The target is a DUF86 domain-containing protein from Asticcacaulis sp. AC402.

Target sequence: MSGGDANVTQPASKLHYLQAILAEIGKVKGFVAGYDYDAYAANVMAQYATERAILNISEAVRNLEKHARRDDPTFQLATLSPHIAWSNIKGIGNILRHDYETVTPSRIWTVVTAHLDGLEAACHEALRQP

Starting minibinder sequence: SRERRRRRYRRRLEEILRRSPRARRAYERYLRRLLAEDDPEEASDEAVLDYLDLEEIIAGLTGKDTEFLMFLYEYIRQRRLRSR

In silico complex, binder last:
Amino acid sequence: MSGGDANVTQPASKLHYLQAILAEIGKVKGFVAGYDYDAYAANVMAQYATERAILNISEAVRNLEKHARRDDPTFQLATLSPHIAWSNIKGIGNILRHDYETVTPSRIWTVVTAHLDGLEAACHEALRQP
Amino acid sequence: SRERRRRRYRRRLEEILRRSPRARRAYERYLRRLLAEDDPEEASDEAVLDYLDLEEIIAGLTGKDTEFLMFLYEYIRQRRLRSR
């Protein structure tokens, strides 16, 4: 039986979801390695794999928030990093689930090339915090 | 210093918005949508798409400057919070 201390549940859950986000980022970088946009737009398999990884990232962010709020209902994702558009990360998952045709290859390419590095850095920084 | 960098980024953003009507229209559309929406933690589909459009325009004008794009989001978020 756990001792009921935050030390038992909070660090493990936070660690798990931050690492899941980092793993999916690594997968996307592998899927599109060496590509320019034209190559990406011509490769439906890379597009599907990338979109699935982005959906997985969105779900991991939602789970991180949910688990953190179990012990602190006032927790906000912005405390991990105010520079990251956490609400937009959650929102793109919604679009991919039920309106995927609006997420064109160009929009996904912008996510990959403009945002993943920042999210990766924020996750590493959050892992360094107690 | 971080404050000097943020002031430089603010001036850069202001110049982009002054010189590019396309960027300014995308910025204003996104800000207007955020001000109309009730939940700062759950972005609507339209807000997400407006944000991606704005960033695509800005990234095209400035390159993929991740630090500047993170500044852009934080700047807009702070403007929304102060307006409410």

Nothing was measured in a laboratory: every structure and outcome below is a computed prediction.

## Variant 1: L52R

Leu52, in the binder's third helix, packed against the target's Arg107. With L52R in place, predicted binding fell sharply, and the starting design remained the incumbent, the best so far. The complex could not be modelled reliably, perhaps because arginine brought a positive charge up against another.

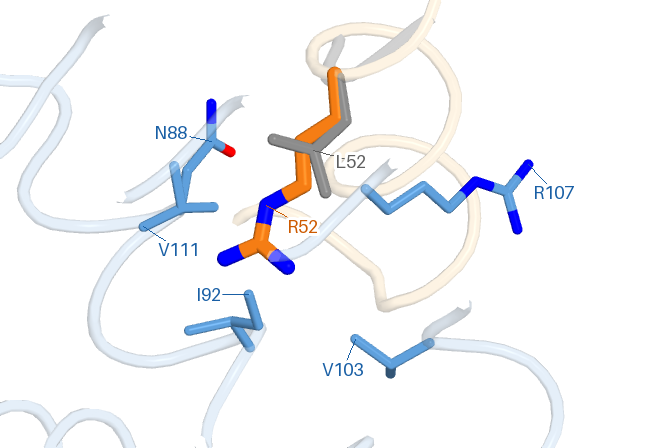
L52R overlaid on the earlier pose near target Ile92, Arg107 and Val111, with the old side chain gray, the new one orange and target residues blue. Throughout, dashed lines are the polar contacts of just the one model drawn; the text goes by what most predictions agree on, which may be fewer bonds.

## Variant 2: L52Q

L52Q replaced the same leucine beside target Arg107 with a neutral, polar residue. According to the prediction, this variant bound far worse than the incumbent, again with no dependable pose. Since glutamine carries no charge, the loss of hydrophobic packing better explains both results.

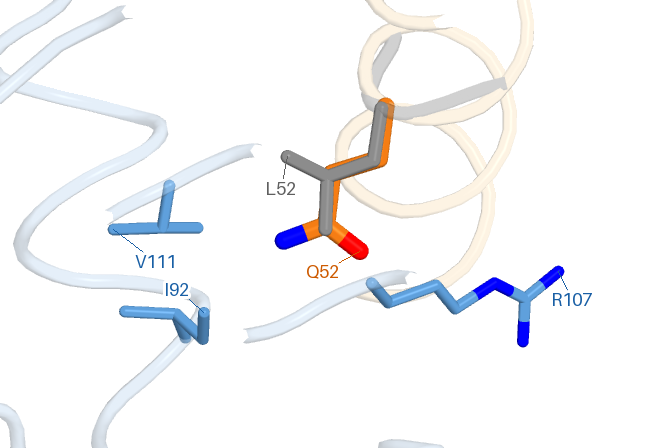
L52Q overlaid on the earlier pose near target Ile92, Arg107 and Val111.

## Variant 3: L49M and K64L

The binder's Leu49, in helix 3, touched target Ile95 and Arg107, while its loop residue Lys64 lay against target Thr113. The double variant showed essentially unchanged predicted binding and was not kept. Met49 additionally reached target Thr102, and Leu64 reached Thr110, but a longer list of contacts brought no net benefit.

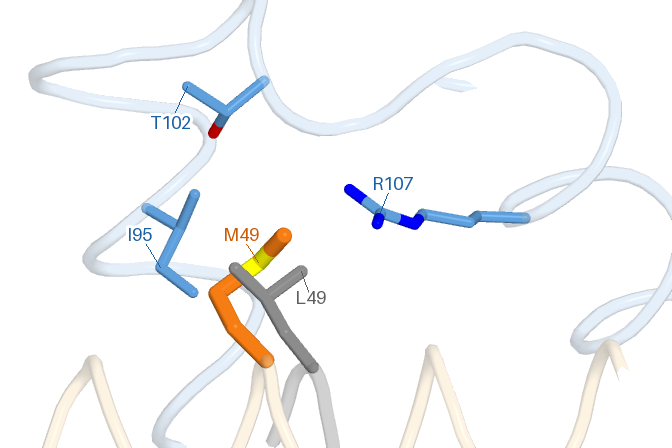
L49M with target Ile95, Thr102 and Arg107.

## Variant 4: A59F

Ala59, in binder helix 3, had no consistent contact with the target. Computationally, the binder carrying A59F bound more favorably than the incumbent and replaced it. Phe59 packed on target Thr113 and Ala114, and the binder's Glu56 and Thr66 gained packing nearby. The ring probably covered a surface that alanine was too short to reach.

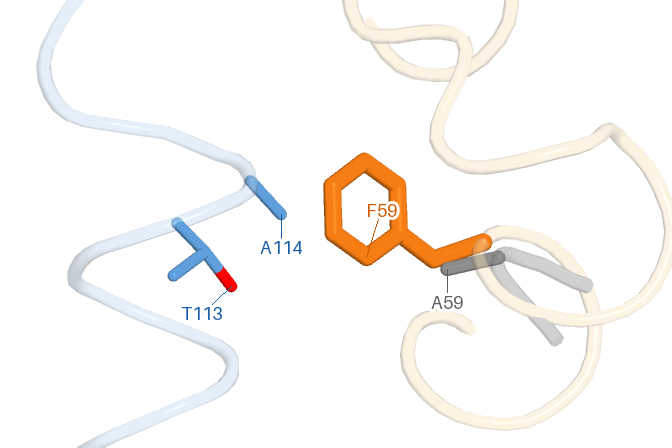
A59F with target Thr113 and Ala114.

## Variant 5: V48A

Val48, in binder helix 3, sat against target Gly91, Ile92 and Ile95. With V48A in place, predicted binding dropped steeply. Ala48 touched only Gly91, suggesting that valine's branched side chain had been needed to fill the hydrophobic space beside the isoleucines.

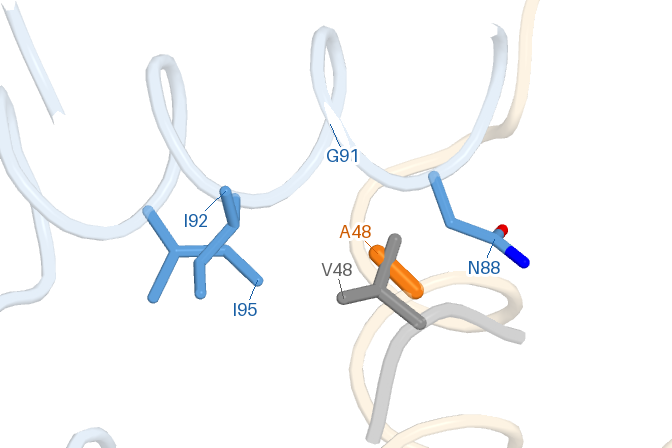
V48A with target Gly91, Ile92 and Ile95.

## Variant 6: A43N

The binder's loop residue Ala43 rested on target Ser87. The A43N variant was predicted to bind worse than the incumbent. Asn43 hydrogen-bonded to target Ser87 and Asn88, but the binder's Leu49 lost its packing on target Arg107. Polar groups must shed water to pair up, so the new bonds may not have repaid that cost and the disturbed fit.

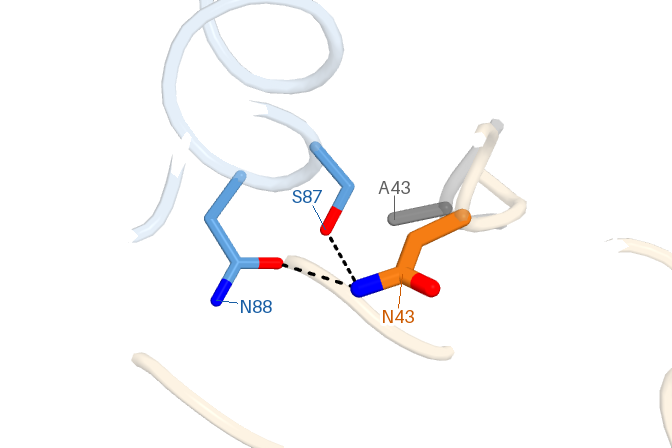
A43N with target Ser87 and Asn88.

## Variant 7: V48T and E55R

In binder helix 3, Val48 packed on target Gly91, Ile92 and Ile95, and Glu55 packed against and hydrogen-bonded to target His115. This variant showed much poorer predicted binding and had no trustworthy pose. A hydroxyl in valine's hydrophobic site or the charge reversal at position 55 could each have been responsible.

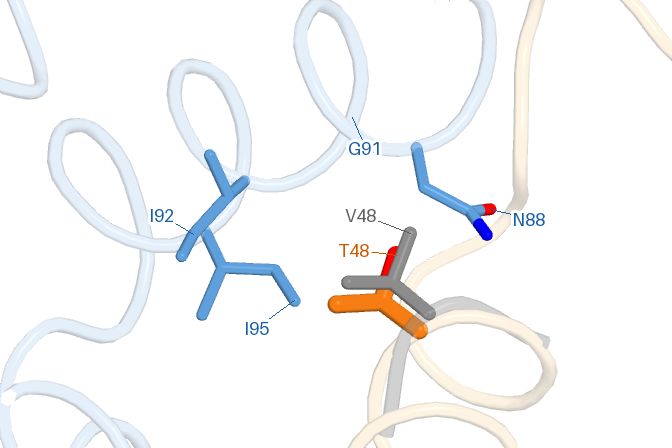
V48T overlaid on the earlier pose near target Gly91, Ile92 and Ile95.

## Variant 8: F59Y and E74P

The binder's Phe59 covered target Thr113 and Ala114, while Glu74, in helix 4, only grazed target Pro82 and His83. Computationally, the binder carrying both mutations bound comparably to the incumbent, which stayed. Tyr59 kept only the Ala114 contact, and Pro74 packed on His83. Either both changes were tolerated or their effects cancelled.

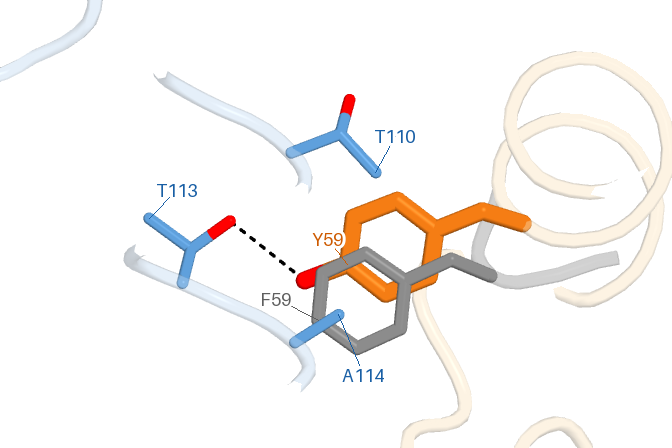
F59Y with target Thr110, Thr113 and Ala114.

## Variant 9: Y51N and E74M

Tyr51, in binder helix 3, leaned on target Asn88, and the binder's Glu74 brushed target Pro82 and His83. With Y51N and E74M in place, predicted binding fell heavily, and no reliable pose emerged. Losing the aromatic ring was the likelier cause, given how little Glu74 touched, but neither mutation was tested alone.

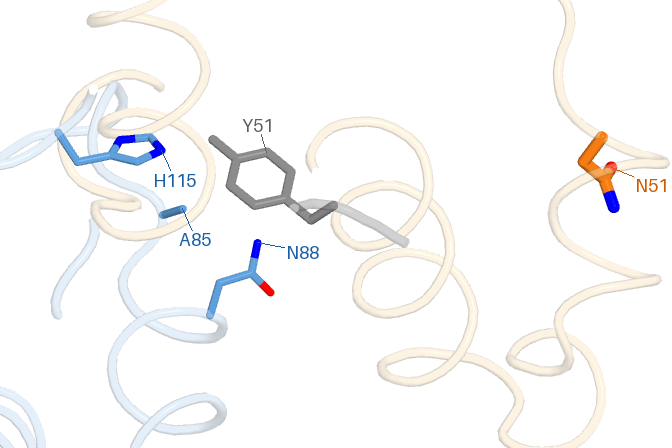
Y51N overlaid on the earlier pose near target Ala85, Asn88 and His115.

## Variant 10: P40R

Pro40, in a binder loop, made only glancing contact with target Ser87. According to the prediction, the P40R variant bound less well than the incumbent. Arg40 found no lasting partner, and the binder's Tyr51 and Glu56 lost packing on target Asn88 and Thr110, respectively. Proline's rigidity may have helped hold the loop and the following helix in position.

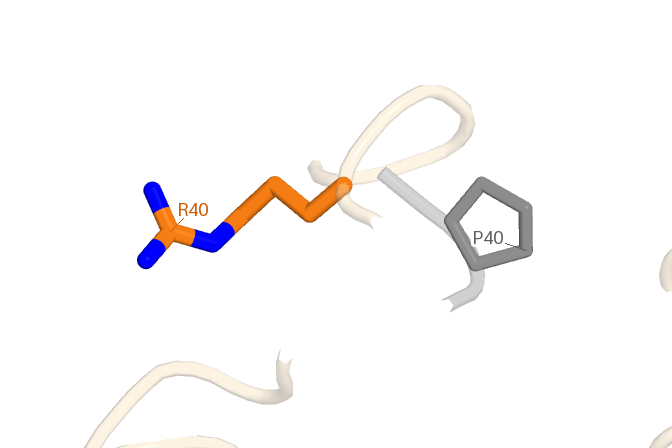
P40R, with the old binder overlaid on the new pose and no target residue close enough to draw.

## Variant 11: Y30E and E41Y

Tyr30, in binder helix 2, hydrogen-bonded to target Asn88. The binder's loop residue Glu41 formed a salt bridge with target Arg69 and a backbone hydrogen bond to Lys90, while lying near the like-charged Glu65. The variant showed far poorer predicted binding, and its placement was uncertain. Losing the tyrosine's bond, the salt bridge or both could explain this.

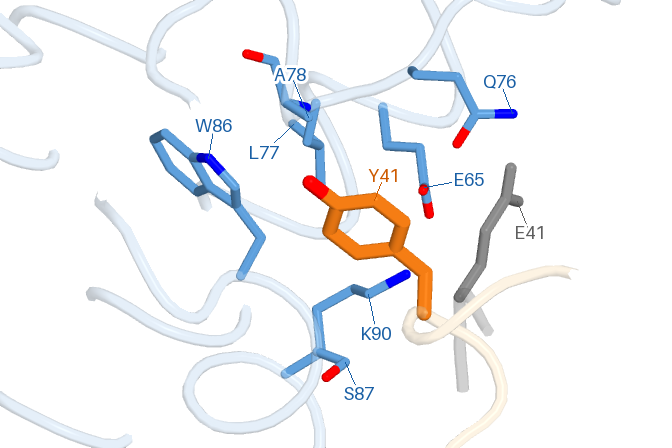
E41Y with target Glu65, Gln76, Ser87 and Lys90.

## Variant 12: E55I

Glu55, in binder helix 3, lay against target His115 and hydrogen-bonded to it. Computationally, the binder carrying E55I bound far more favorably and became the incumbent, retaining A59F. Ile55 packed on target Thr110, and the binder's Ala43 gained contact with target Asn88. The site apparently suited a hydrophobic group better than a partly buried charge, even a hydrogen-bonded one.

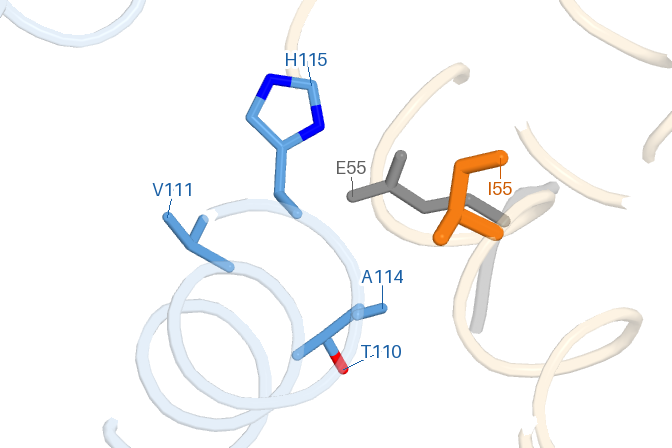
E55I with target Thr110, Val111, Ala114 and His115.

## Variant 13: E42S and E56Q

The binder's loop residue Glu42 formed salt bridges with target Arg62 and Lys90, close to Glu65. Its Glu56, in helix 3, hydrogen-bonded to target Ser106 and packed on Thr110. With E42S and E56Q in place, predicted binding declined. Gln56 preserved its contacts, whereas Ser42 merely skimmed target Ser87. The lost salt bridges were therefore the likelier cause, although the charge at position 56 may also have mattered.

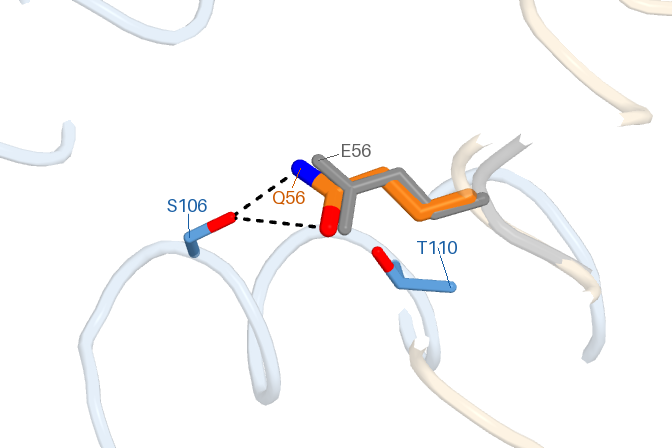
E56Q with target Ser106 and Thr110.

## Variant 14: Y51I

The binder's Tyr51 packed against target Ala85, Asn88 and His115. The Y51I variant was predicted to bind much worse than the incumbent. Ile51 hardly reached Asn88, and the binder's Glu56 and Phe59 lost packing on target Thr110 and Thr113, respectively. Together with the Y51N variant, this suggested a need for the ring's size and flat shape, beyond hydrophobicity alone.

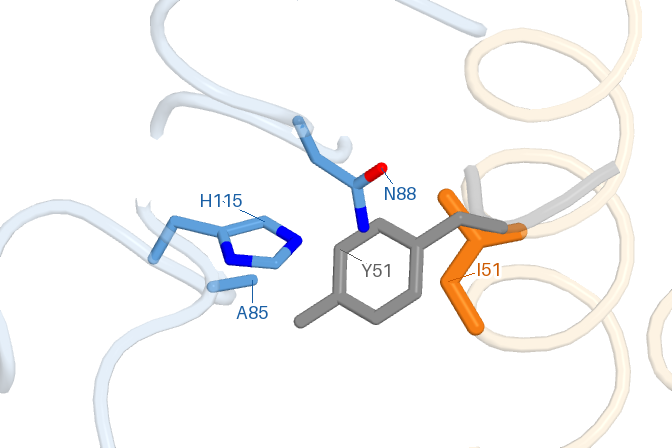
Y51I with target Ala85, Asn88 and His115.

## Variant 15: D45Y

Asp45, in binder helix 3, packed on target Ile95 near the like-charged Asp99. The D45Y variant showed poorer predicted binding. Tyr45 packed on target Asn94 and Ile95 and hydrogen-bonded to the Asn94 backbone, while the binder's Glu56 lost contact with target Thr110. The local contacts looked favorable and did not explain the decline.

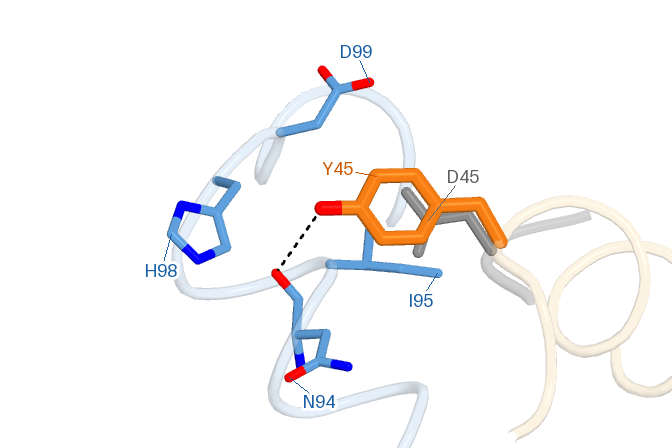
D45Y with target Asn94, Ile95, His98 and Asp99.

## Variant 16: E56L

The binder's Glu56 hydrogen-bonded to target Ser106 and lay against Thr110. Computationally, the binder carrying E56L compared very unfavorably with the incumbent. Leu56 scarcely touched either residue. Unlike its neighbor at 55, this position seemed to need a long side chain with a polar tip.

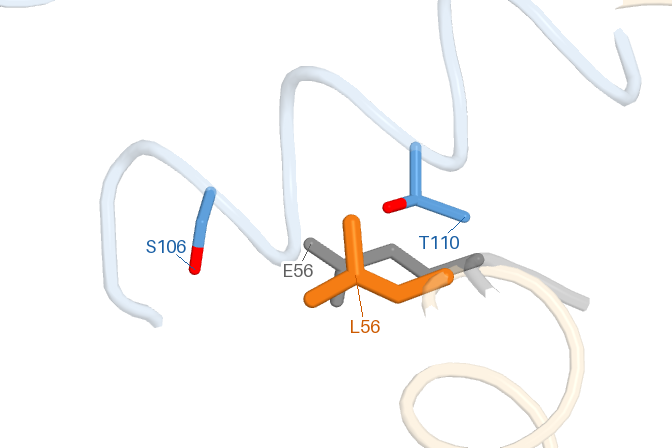
E56L with target Ser106 and Thr110.

## Variant 17: E41D and Y73R

The binder's Glu41 paired with target Arg69 and bonded through the backbone to Lys90. Its Tyr73, in helix 4, packed on target His83, Ile84 and Ala85. With E41D and Y73R in place, predicted binding rose, and both joined the incumbent.

Asp41 kept the same contacts. Arg73 still packed on target His83 and Ile84, and added hydrogen bonds to His115 and the Ala114 backbone. The binder's Tyr51 also gained a hydrogen bond to His115. This network plausibly drove the gain, though neither mutation was isolated.

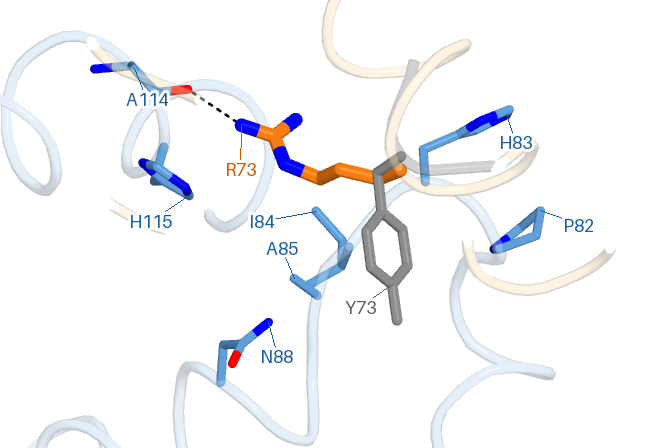
Y73R with target His83, Ile84, Ala114 and His115.

## Variant 18: E42D and L49V

The binder's Glu42 bridged target Arg62 and Lys90, and its Leu49 packed on target Ile95 and Arg107. According to the prediction, this variant bound worse than the incumbent. Asp42 held only Arg62, and Val49 made just faint contact with leucine's former partners. Both side chains seemed too short, and their effects could not be separated.

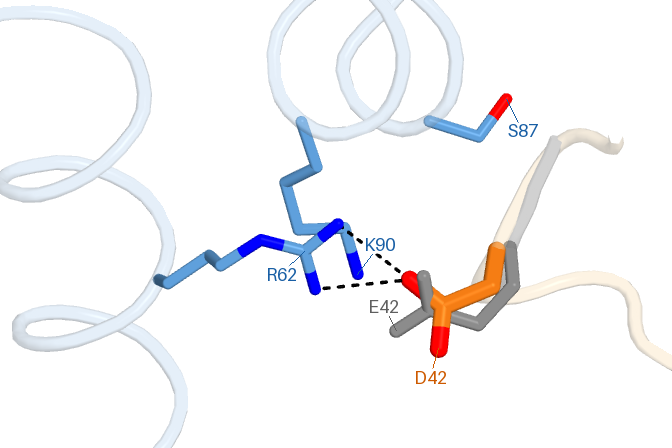
E42D with target Arg62, Ser87 and Lys90.

## What the predictions favored

The best design overall was variant 17, carrying E41D, E55I, A59F and Y73R. It was predicted to bind far better than the starting design, with a confidently modelled interface.

Final sequence: SRERRRRRYRRRLEEILRRSPRARRAYERYLRRLLAEDDPDEASDEAVLDYLDLIEIIFGLTGKDTEFLMFLREYIRQRRLRSR

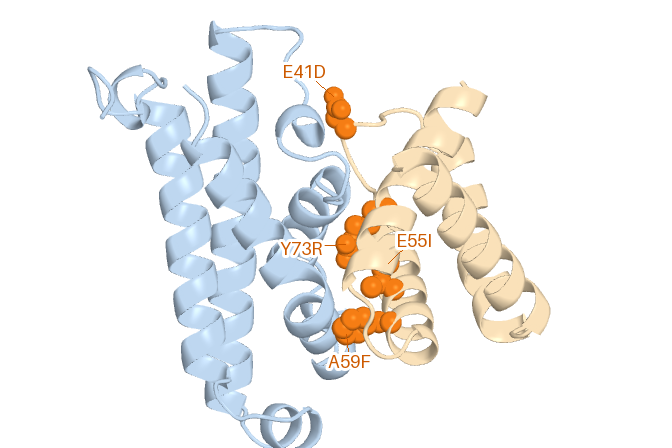
The final complex, with the target pale blue, the binder pale orange and side chains that differ from the start as orange spheres.

The predictions favored a close-fitting, largely hydrophobic face on binder helix 3. Val48 filled the space by target Ile92 and Ile95, Leu52 packed on Arg107 and Val111, and Tyr51 laid its ring against Ala85, Asn88 and His115. Isoleucine at 55 and phenylalanine at 59 extended this face over target Thr110, Thr113 and Ala114.

Around that core, they favored polar side chains with the right reach: a binder acid at 41 for target Arg69, glutamate at 42 for Arg62 and Lys90, glutamate at 56 for Ser106, and probably arginine at 73 for His115 and the Ala114 backbone.

They argued against smaller side chains at binder positions 48 and 51, polar ones at 52 and leucine at 56. They also favored leaving Pro40, Ala43 and Asp45 alone, since even the substitutions there that added hydrogen bonds lowered predicted binding.